User: The target is a DUF5329 domain-containing protein from Alteromonadales.

Target sequence: MKHRLWILVSALFALSPLAYGSEIDKETKQEIQHLLDYVGESGCKYERNGDFHQGEEAVEHIQKKYDYFVDDIETTEDFIAKSATQSLISKKKYMIHCPQQDAVPSGDWLLEELDRYREQQSSQTQ

Starting minibinder: QTPEQRKIEIDLFTAMLQGVEPNPEVMKNPENRETIKKFVARVLKYGTAEQKAVAERLKKKVAEYEAQ

In silico complex, binder last:
Amino acid sequence: MKHRLWILVSALFALSPLAYGSEIDKETKQEIQHLLDYVGESGCKYERNGDFHQGEEAVEHIQKKYDYFVDDIETTEDFIAKSATQSLISKKKYMIHCPQQDAVPSGDWLLEELDRYREQQSSQTQ
Amino acid sequence: QTPEQRKIEIDLFTAMLQGVEPNPEVMKNPENRETIKKFVARVLKYGTAEQKAVAERLKKKVAEYEAQ
Repeated sequence: MKHRLWILVSALFALSPLAYGSEIDKETKQEIQHLLDYVGESGCKYERNGDFHQGEEAVEHIQKKYDYFVDDIETTEDFIAKSATQSLISKKKYMIHCPQQDAVPSGDWLLEELDRYREQQSSQTQ
Repeated sequence: QTPEQRKIEIDLFTAMLQGVEPNPEVMKNPENRETIKKFVARVLKYGTAEQKAVAERLKKKVAEYEAQ
């Protein structure tokens, strides 16, 4: 048996960018979009470095960080940690201020919603 | 780095510099100042005139803090 067919398959893999650096799977993309929608629709204030932002401004800032880190993000938890948890400069945690609720770290707030979303999706697909 | 990736980087670094500009407490930590210096250097090299103006203001703030 000759290896000529396998050389073509190997060359095809070498030319295929399927898994390298540019693609987040469909389920993860859906989870990230849900969290961005959750931030934008929550009616809560996003506190960064002592300044308060409306949900739309929070979404824009999270999106900029997401776009910057996209090659380093494989999971929704990576997205939360790298894009929505703390300042890249000060390392201060971002805080969420919702009406009639105590302020909470944005990372914890988003992880709680992610768990809720995944539980809902699991019961719908099973 | 593609030109699109560089624009994304410079837009983010400028936003991060603007976000800490009103907060003087950030200057107390030398690690924060080193991160600011890194962002400033990239924005001064590749930013628009408006973005470079932000970087120049933060560069000056770091220099003033370190001189006292």

All structures and outcomes here are computed predictions, not measurements, and real binding may differ.

The first trial is E50D, at a binder helix 4 position with no lasting target contact. Does it push affinity up or down?

Advisor: Neither direction, the prediction suggests. Asp50 also stays clear of the target, so shortening this acidic side chain probably matters little. The starting design remains the parent sequence.

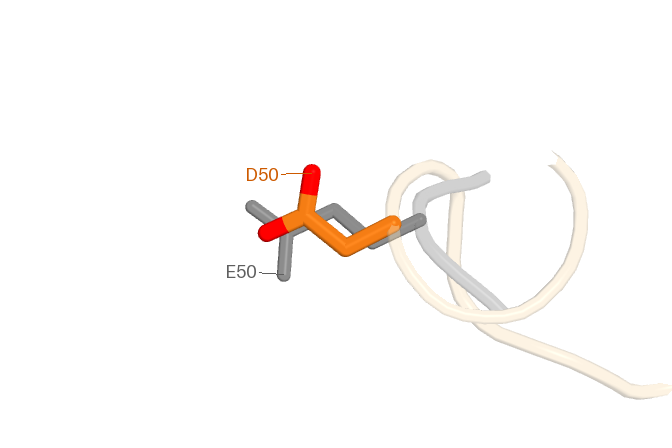
E50D, with the old side chain gray and the new one orange; target residues, blue in other close-ups, are too distant to draw. The close-ups each come from a single predicted structure, whose polar contacts are dashed; the discussion ignores those that don't recur across predictions.

User: Binder Ile8, in helix 1, rests against the target's Asp67 and Tyr68. Is I8A predicted to bind more strongly?

Advisor: No, predicted binding is comparable, and the parent sequence stays. Ala8 keeps the Asp67 contact and loses Tyr68, while binder Gln5 gains a hydrogen bond to target Asp71, which may compensate.

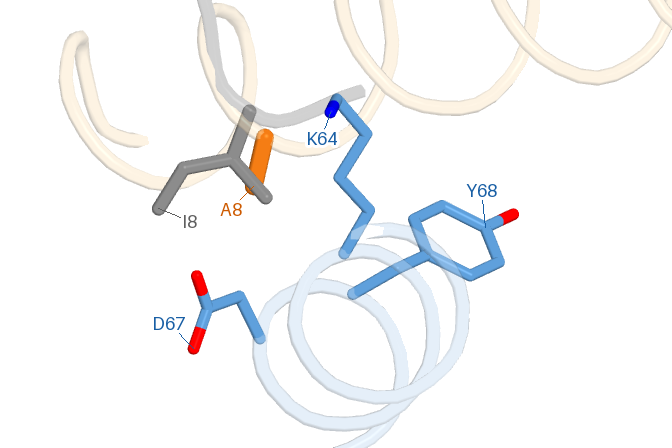
I8A beside the target's Lys64, Asp67 and Tyr68.

User: In binder helix 1, Glu9 and Phe13 touch target Tyr68, and Ala15 touches target Lys64. Is E9V+F13W+A15K bad news for binding?

Advisor: Yes, predicted binding suffers badly. The variant has no reliable placement on the target, so its contacts are unknown. Tryptophan might crowd Tyr68, or the new lysine might repel Lys64, but no single mutation can be blamed.

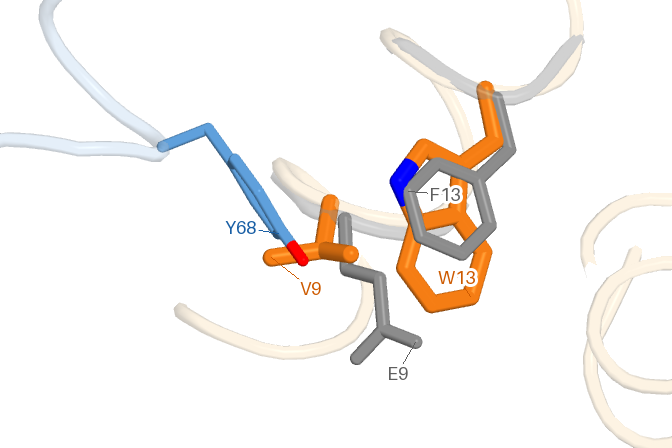
E9V and F13W near target Tyr68, with the variant overlaid on the parent's pose.

User: Binder Leu12 lies against target Lys64, Lys65 and Tyr68. The binder's Leu17, also in helix 1, grazes target Ile89, which its helix 3 Thr35 also contacts. Does L12E+L17A+T35I bind more strongly than the parent sequence?

Advisor: No, modelled binding weakens sharply, and no convincing bound arrangement emerges. Leucine suits an aromatic ring and the hydrocarbon stems of lysines, so burying a charge there could be costly, although the other two mutations may contribute.

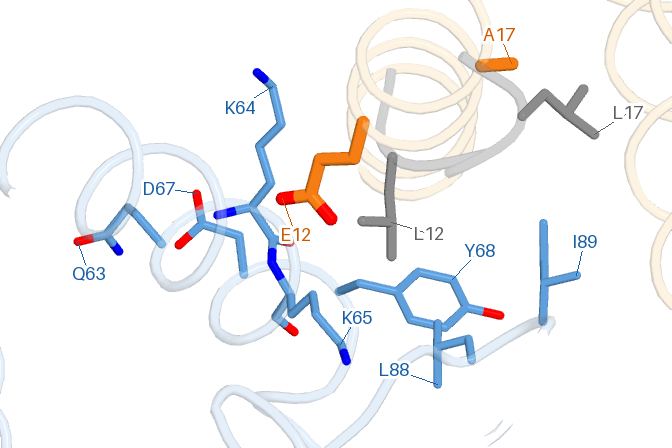
L12E and L17A overlaid on the parent's pose, near target residues including Lys64, Lys65, Tyr68 and Ile89.

User: L17K changes only that binder leucine at the edge of target Ile89. Is it likely to hurt the interaction?

Advisor: Yes, it is predicted to hurt severely, leaving the binder's placement uncertain. Such a faint original contact does not explain so large a loss. Leu17 may support the binder's own fold, or a charge may be poorly tolerated near nonpolar Ile89.

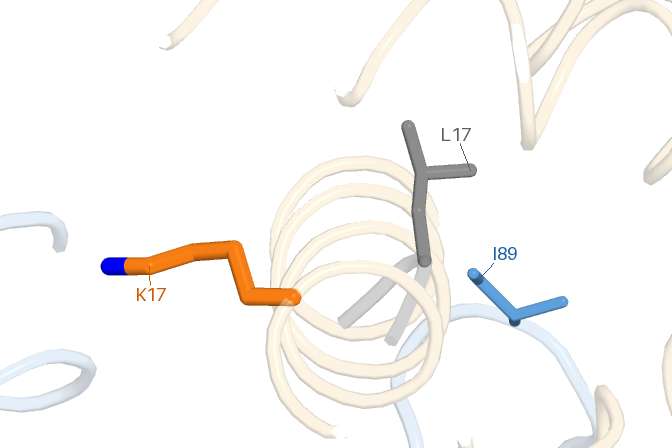
L17K near target Ile89, superimposed on the parent's pose.

User: Binder Glu9 touches target Tyr68, the binder's loop residue Asn23 brushes target Asn49, and its helix 3 Ile36 meets target Ile89. How does E9H+N23D+I36V affect the bound state?

Advisor: The modelled bound state is destabilised. His9 and Val36 keep the same partners, and Asp23 forms a salt bridge with target Lys92. These contacts do not explain the decline, but they show that a variant can gain a charge pair and still fare worse.

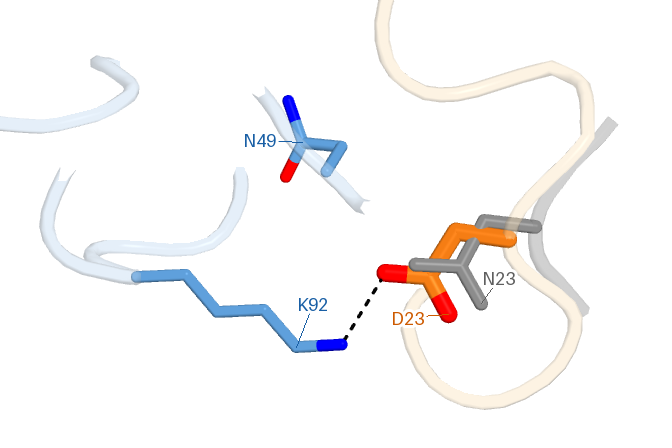
N23D with the target's Asn49 and Lys92.

User: Binder Asn32, in helix 3, touches target Ile89, while binder Met27 in helix 2 and Glu66 in helix 4 have no persistent target contact. Does M27F+N32H+E66D move affinity up or down?

Advisor: Up, by prediction, and this variant becomes the parent sequence. His32 sits against target Ile89 and Ser90 and hydrogen-bonds to the Ser90 backbone. Phe27 and Asp66 stay off the interface, and binder Met16 loses its contact with target Ser87. Histidine, offering both a flat ring and a polar nitrogen to this target loop, is a plausible source of the gain, but the trial does not isolate it.

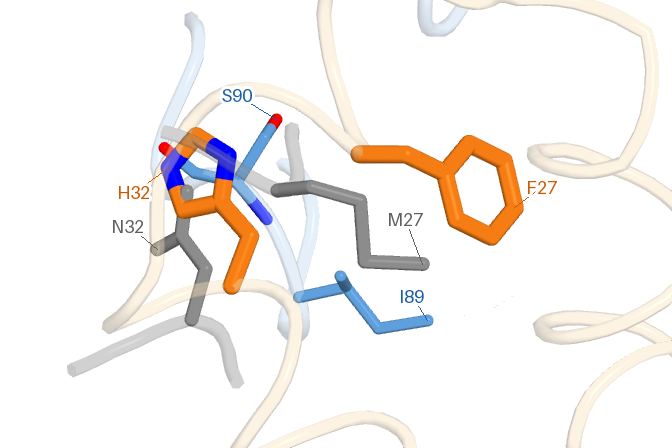
N32H and M27F, with the target's Ile89 and Ser90.

User: Binder Phe39, in helix 3, leans on target Ile89. Is the F39W variant predicted to bind more strongly?

Advisor: No, it is expected to bind far more weakly. Trp39 still reaches Ile89, but binder Met16 and Val20 both lose it, and Val20 also loses target Asn49. Met16 gains a contact with target His61, and binder His32 a hydrogen bond to the Ile89 backbone. The larger ring probably disrupts the close fit of several side chains around Ile89.

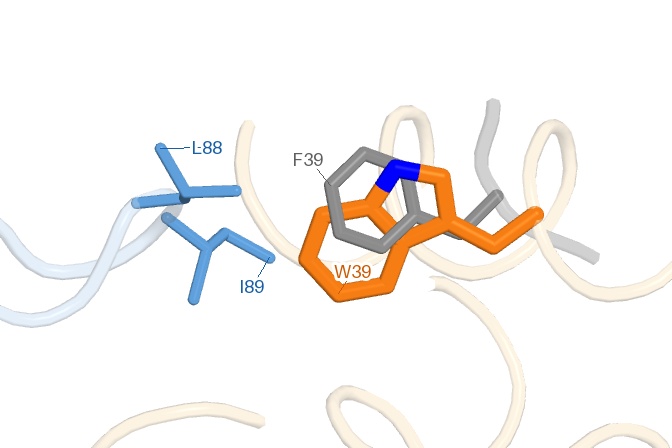
F39W next to the target's Leu88 and Ile89.

User: Binder Asp11, in helix 1, only skims target Lys64. Is D11W bad news?

Advisor: Yes, computed binding suffers. Trp11 lies against target Glu60 and Lys64, and binder Met16 regains target Ser87. However, binder Leu12 loses Lys64, and binder Asn23 loses the hydrogen bond it makes to the target's Asn49 backbone in the parent sequence. The bulky ring may win its contacts by shifting more useful ones.

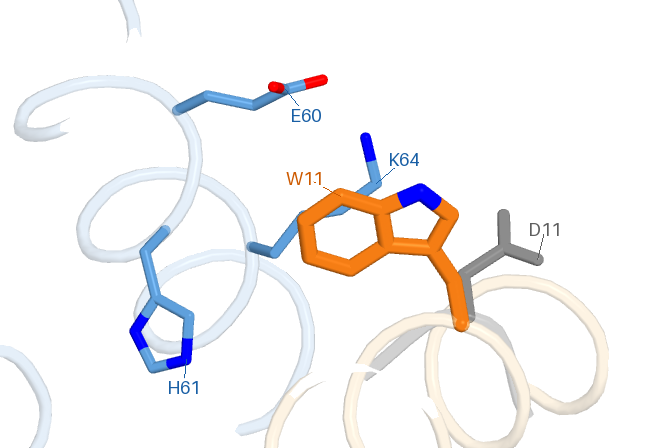
D11W among the target's Glu60, His61 and Lys64.

User: Binder Val20, at the end of helix 1, contacts target Asn49 and Ile89. Does V20H bring stronger binding than the parent sequence?

Advisor: No, predicted binding weakens greatly, with no dependable model of the complex. A compact, nonpolar valine seems to fit between these two target loops, where a larger, more polar histidine may not.

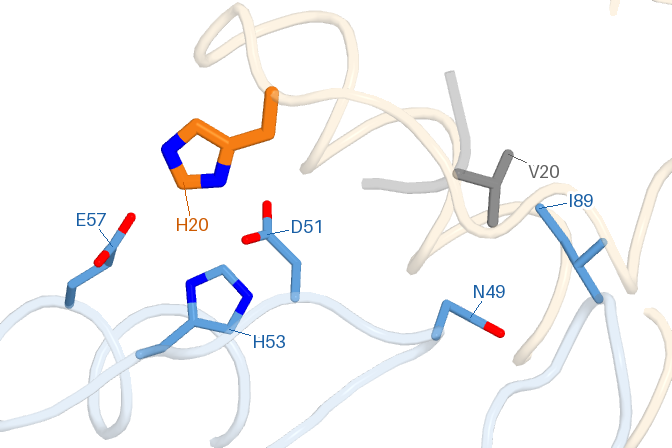
V20H laid onto the parent's pose, with target residues including Asn49, His53 and Ile89.

User: Binder His32 touches target Ile89 and Ser90 and hydrogen-bonds to the latter's backbone. Is H32L likely to hurt the interaction?

Advisor: Yes, the prediction is a large loss. Leu32 still touches Ser90, but the hydrogen bond and the Ile89 contact disappear. Binder Val20 and Asn23 also let go of target Asn49. Leucine's side chain cannot hydrogen-bond, and since the original asparagine is workable too, this position appears to prefer a polar residue.

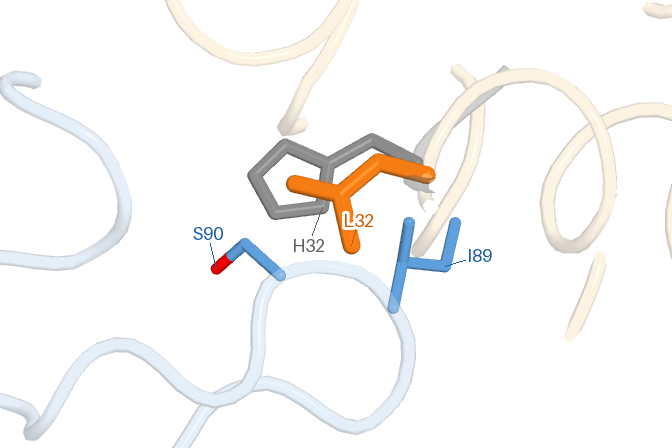
H32L beside the target's Ile89 and Ser90.

User: Binder Gly19, late in helix 1, hardly reaches target Asn49. How would you characterise the impact of G19D on the bound state?

Advisor: It is predicted to be stabilised, so G19D joins the parent sequence. Asp19 rests against target Arg48 and forms a salt bridge with it. The likely benefit is a negative charge next to a positive group that glycine, with no side chain, cannot engage.

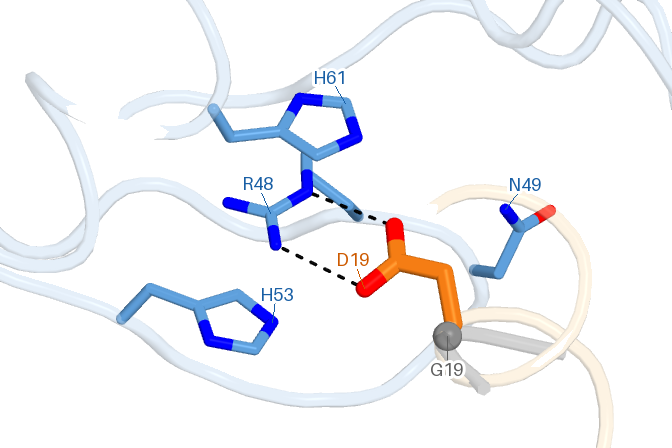
G19D with the target's Arg48, Asn49, His53 and His61.

User: Binder Ile8 still contacts target Asp67 and Tyr68. Does I8M push affinity up or down?

Advisor: Down, in the prediction. Met8 keeps Asp67 but loses Tyr68, while binder Met16 picks up target Lys65. Alanine loses Tyr68 without a penalty in the earlier parent sequence, so that loss alone is a poor explanation. Holding a long, flexible methionine in place may carry an extra cost.

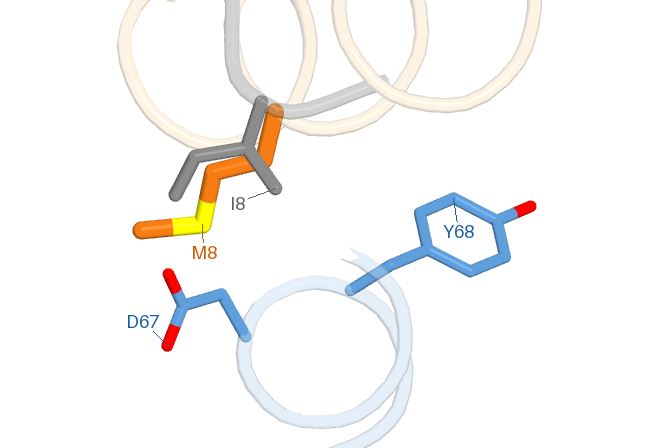
I8M against the target's Asp67 and Tyr68.

User: D19A replaces the binder aspartate paired with target Arg48. Is this variant predicted to bind more strongly?

Advisor: No, predicted binding is much weaker, and the binder cannot be placed with confidence. Alanine cannot form the salt bridge, but neither can glycine, which is tolerated. Perhaps glycine and aspartate also accommodate a backbone shape near the helix end that suits alanine less well.

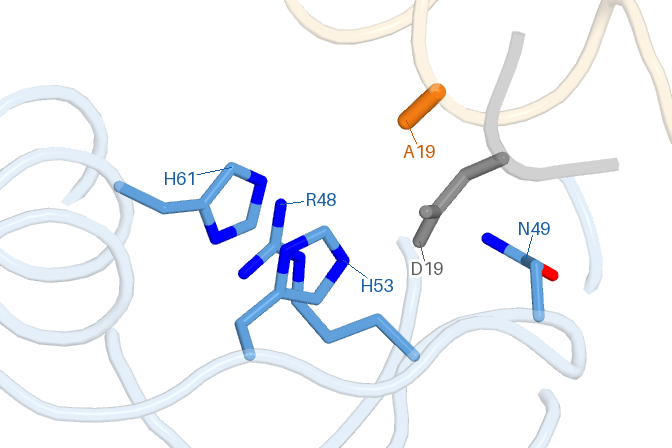
D19A superimposed on the parent's pose, near the target's Arg48, Asn49, His53 and His61.

User: Binder Met16, in helix 1, nestles against the target loop of Ser87, Leu88 and Ile89. Is M16E bad news for binding?

Advisor: No, good news: predicted binding rises, and M16E enters the parent sequence. Glu16 retains contact with Leu88 and Ile89 and adds hydrogen bonds to target His61 and the Leu88 backbone. Binder Leu12 now reaches Leu88 too. Glutamate's hydrocarbon stem probably preserves the packing while its carboxylate satisfies polar groups that methionine serves poorly.

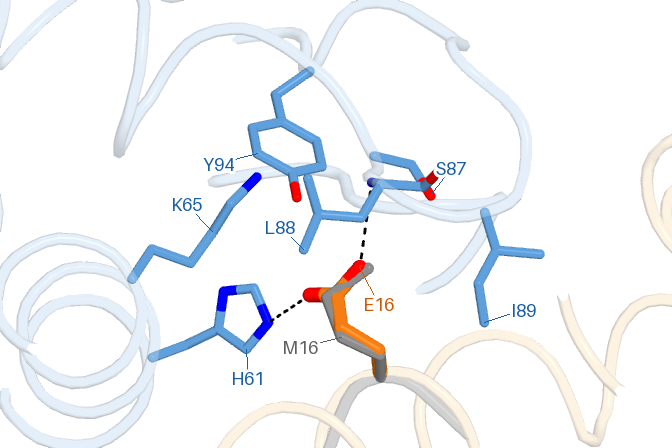
M16E among target residues including His61, Ser87, Leu88 and Ile89.

User: Binder Glu9 contacts target Tyr68, binder Asp11 grazes target Lys64, and binder Val26, in helix 2, meets target Ser90. Does E9D+D11M+V26A bind more strongly than the parent sequence?

Advisor: No, computed binding weakens. Asp9 keeps Tyr68, Met11 remains marginal at Lys64, and Ala26 scarcely reaches Ser90. Reduced packing at Ser90 could be responsible, though the three mutations cannot be separated.

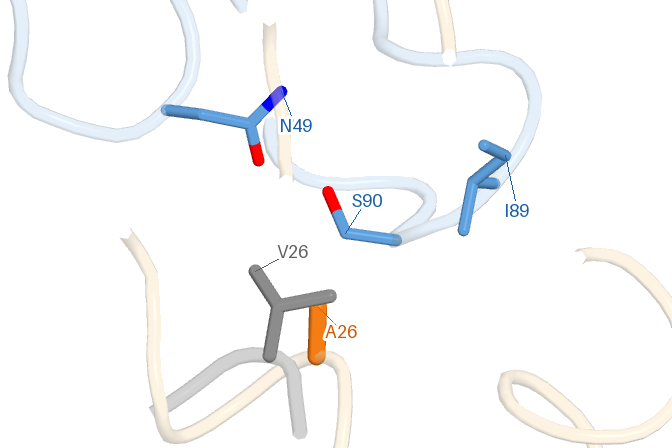
V26A with the target's Asn49, Ile89 and Ser90.

User: Which design is best overall, and what does this target want from a binder?

Advisor: The best carries M16E+G19D+M27F+N32H+E66D and is predicted to bind far better than the starting design.

Final sequence: QTPEQRKIEIDLFTAELQDVEPNPEVFKNPEHRETIKKFVARVLKYGTAEQKAVAERLKKKVAEYDAQ

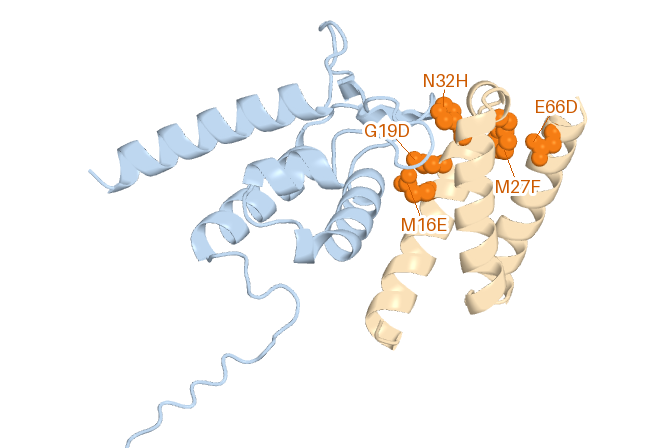
The whole final complex, with the target pale blue, the binder pale orange and side chains that differ from the start as orange spheres.

The predictions favor a snug, largely nonpolar surface around target Ile89, formed by binder Val20, Thr35, Ile36 and Phe39. A second patch sets binder Ile8, Glu9, Leu12 and Phe13 against target Tyr68, although alanine is tolerated at position 8.

Around that packing, they favor well-placed polar groups on the binder: glutamate at 16 for target His61 and the Leu88 backbone, aspartate at 19 for target Arg48, and histidine at 32 for the target's Ser90 backbone. Binder Asn23 and Val26 add contacts with target Asn49 and Ser90, respectively.

The predictions disfavor tryptophan at binder positions 11 and 39, histidine at 20, lysine at 17, methionine at 8, alanine at 19 and leucine at 32. Overall, they favor supplying partners for the target's polar groups over adding bulk to the existing packing.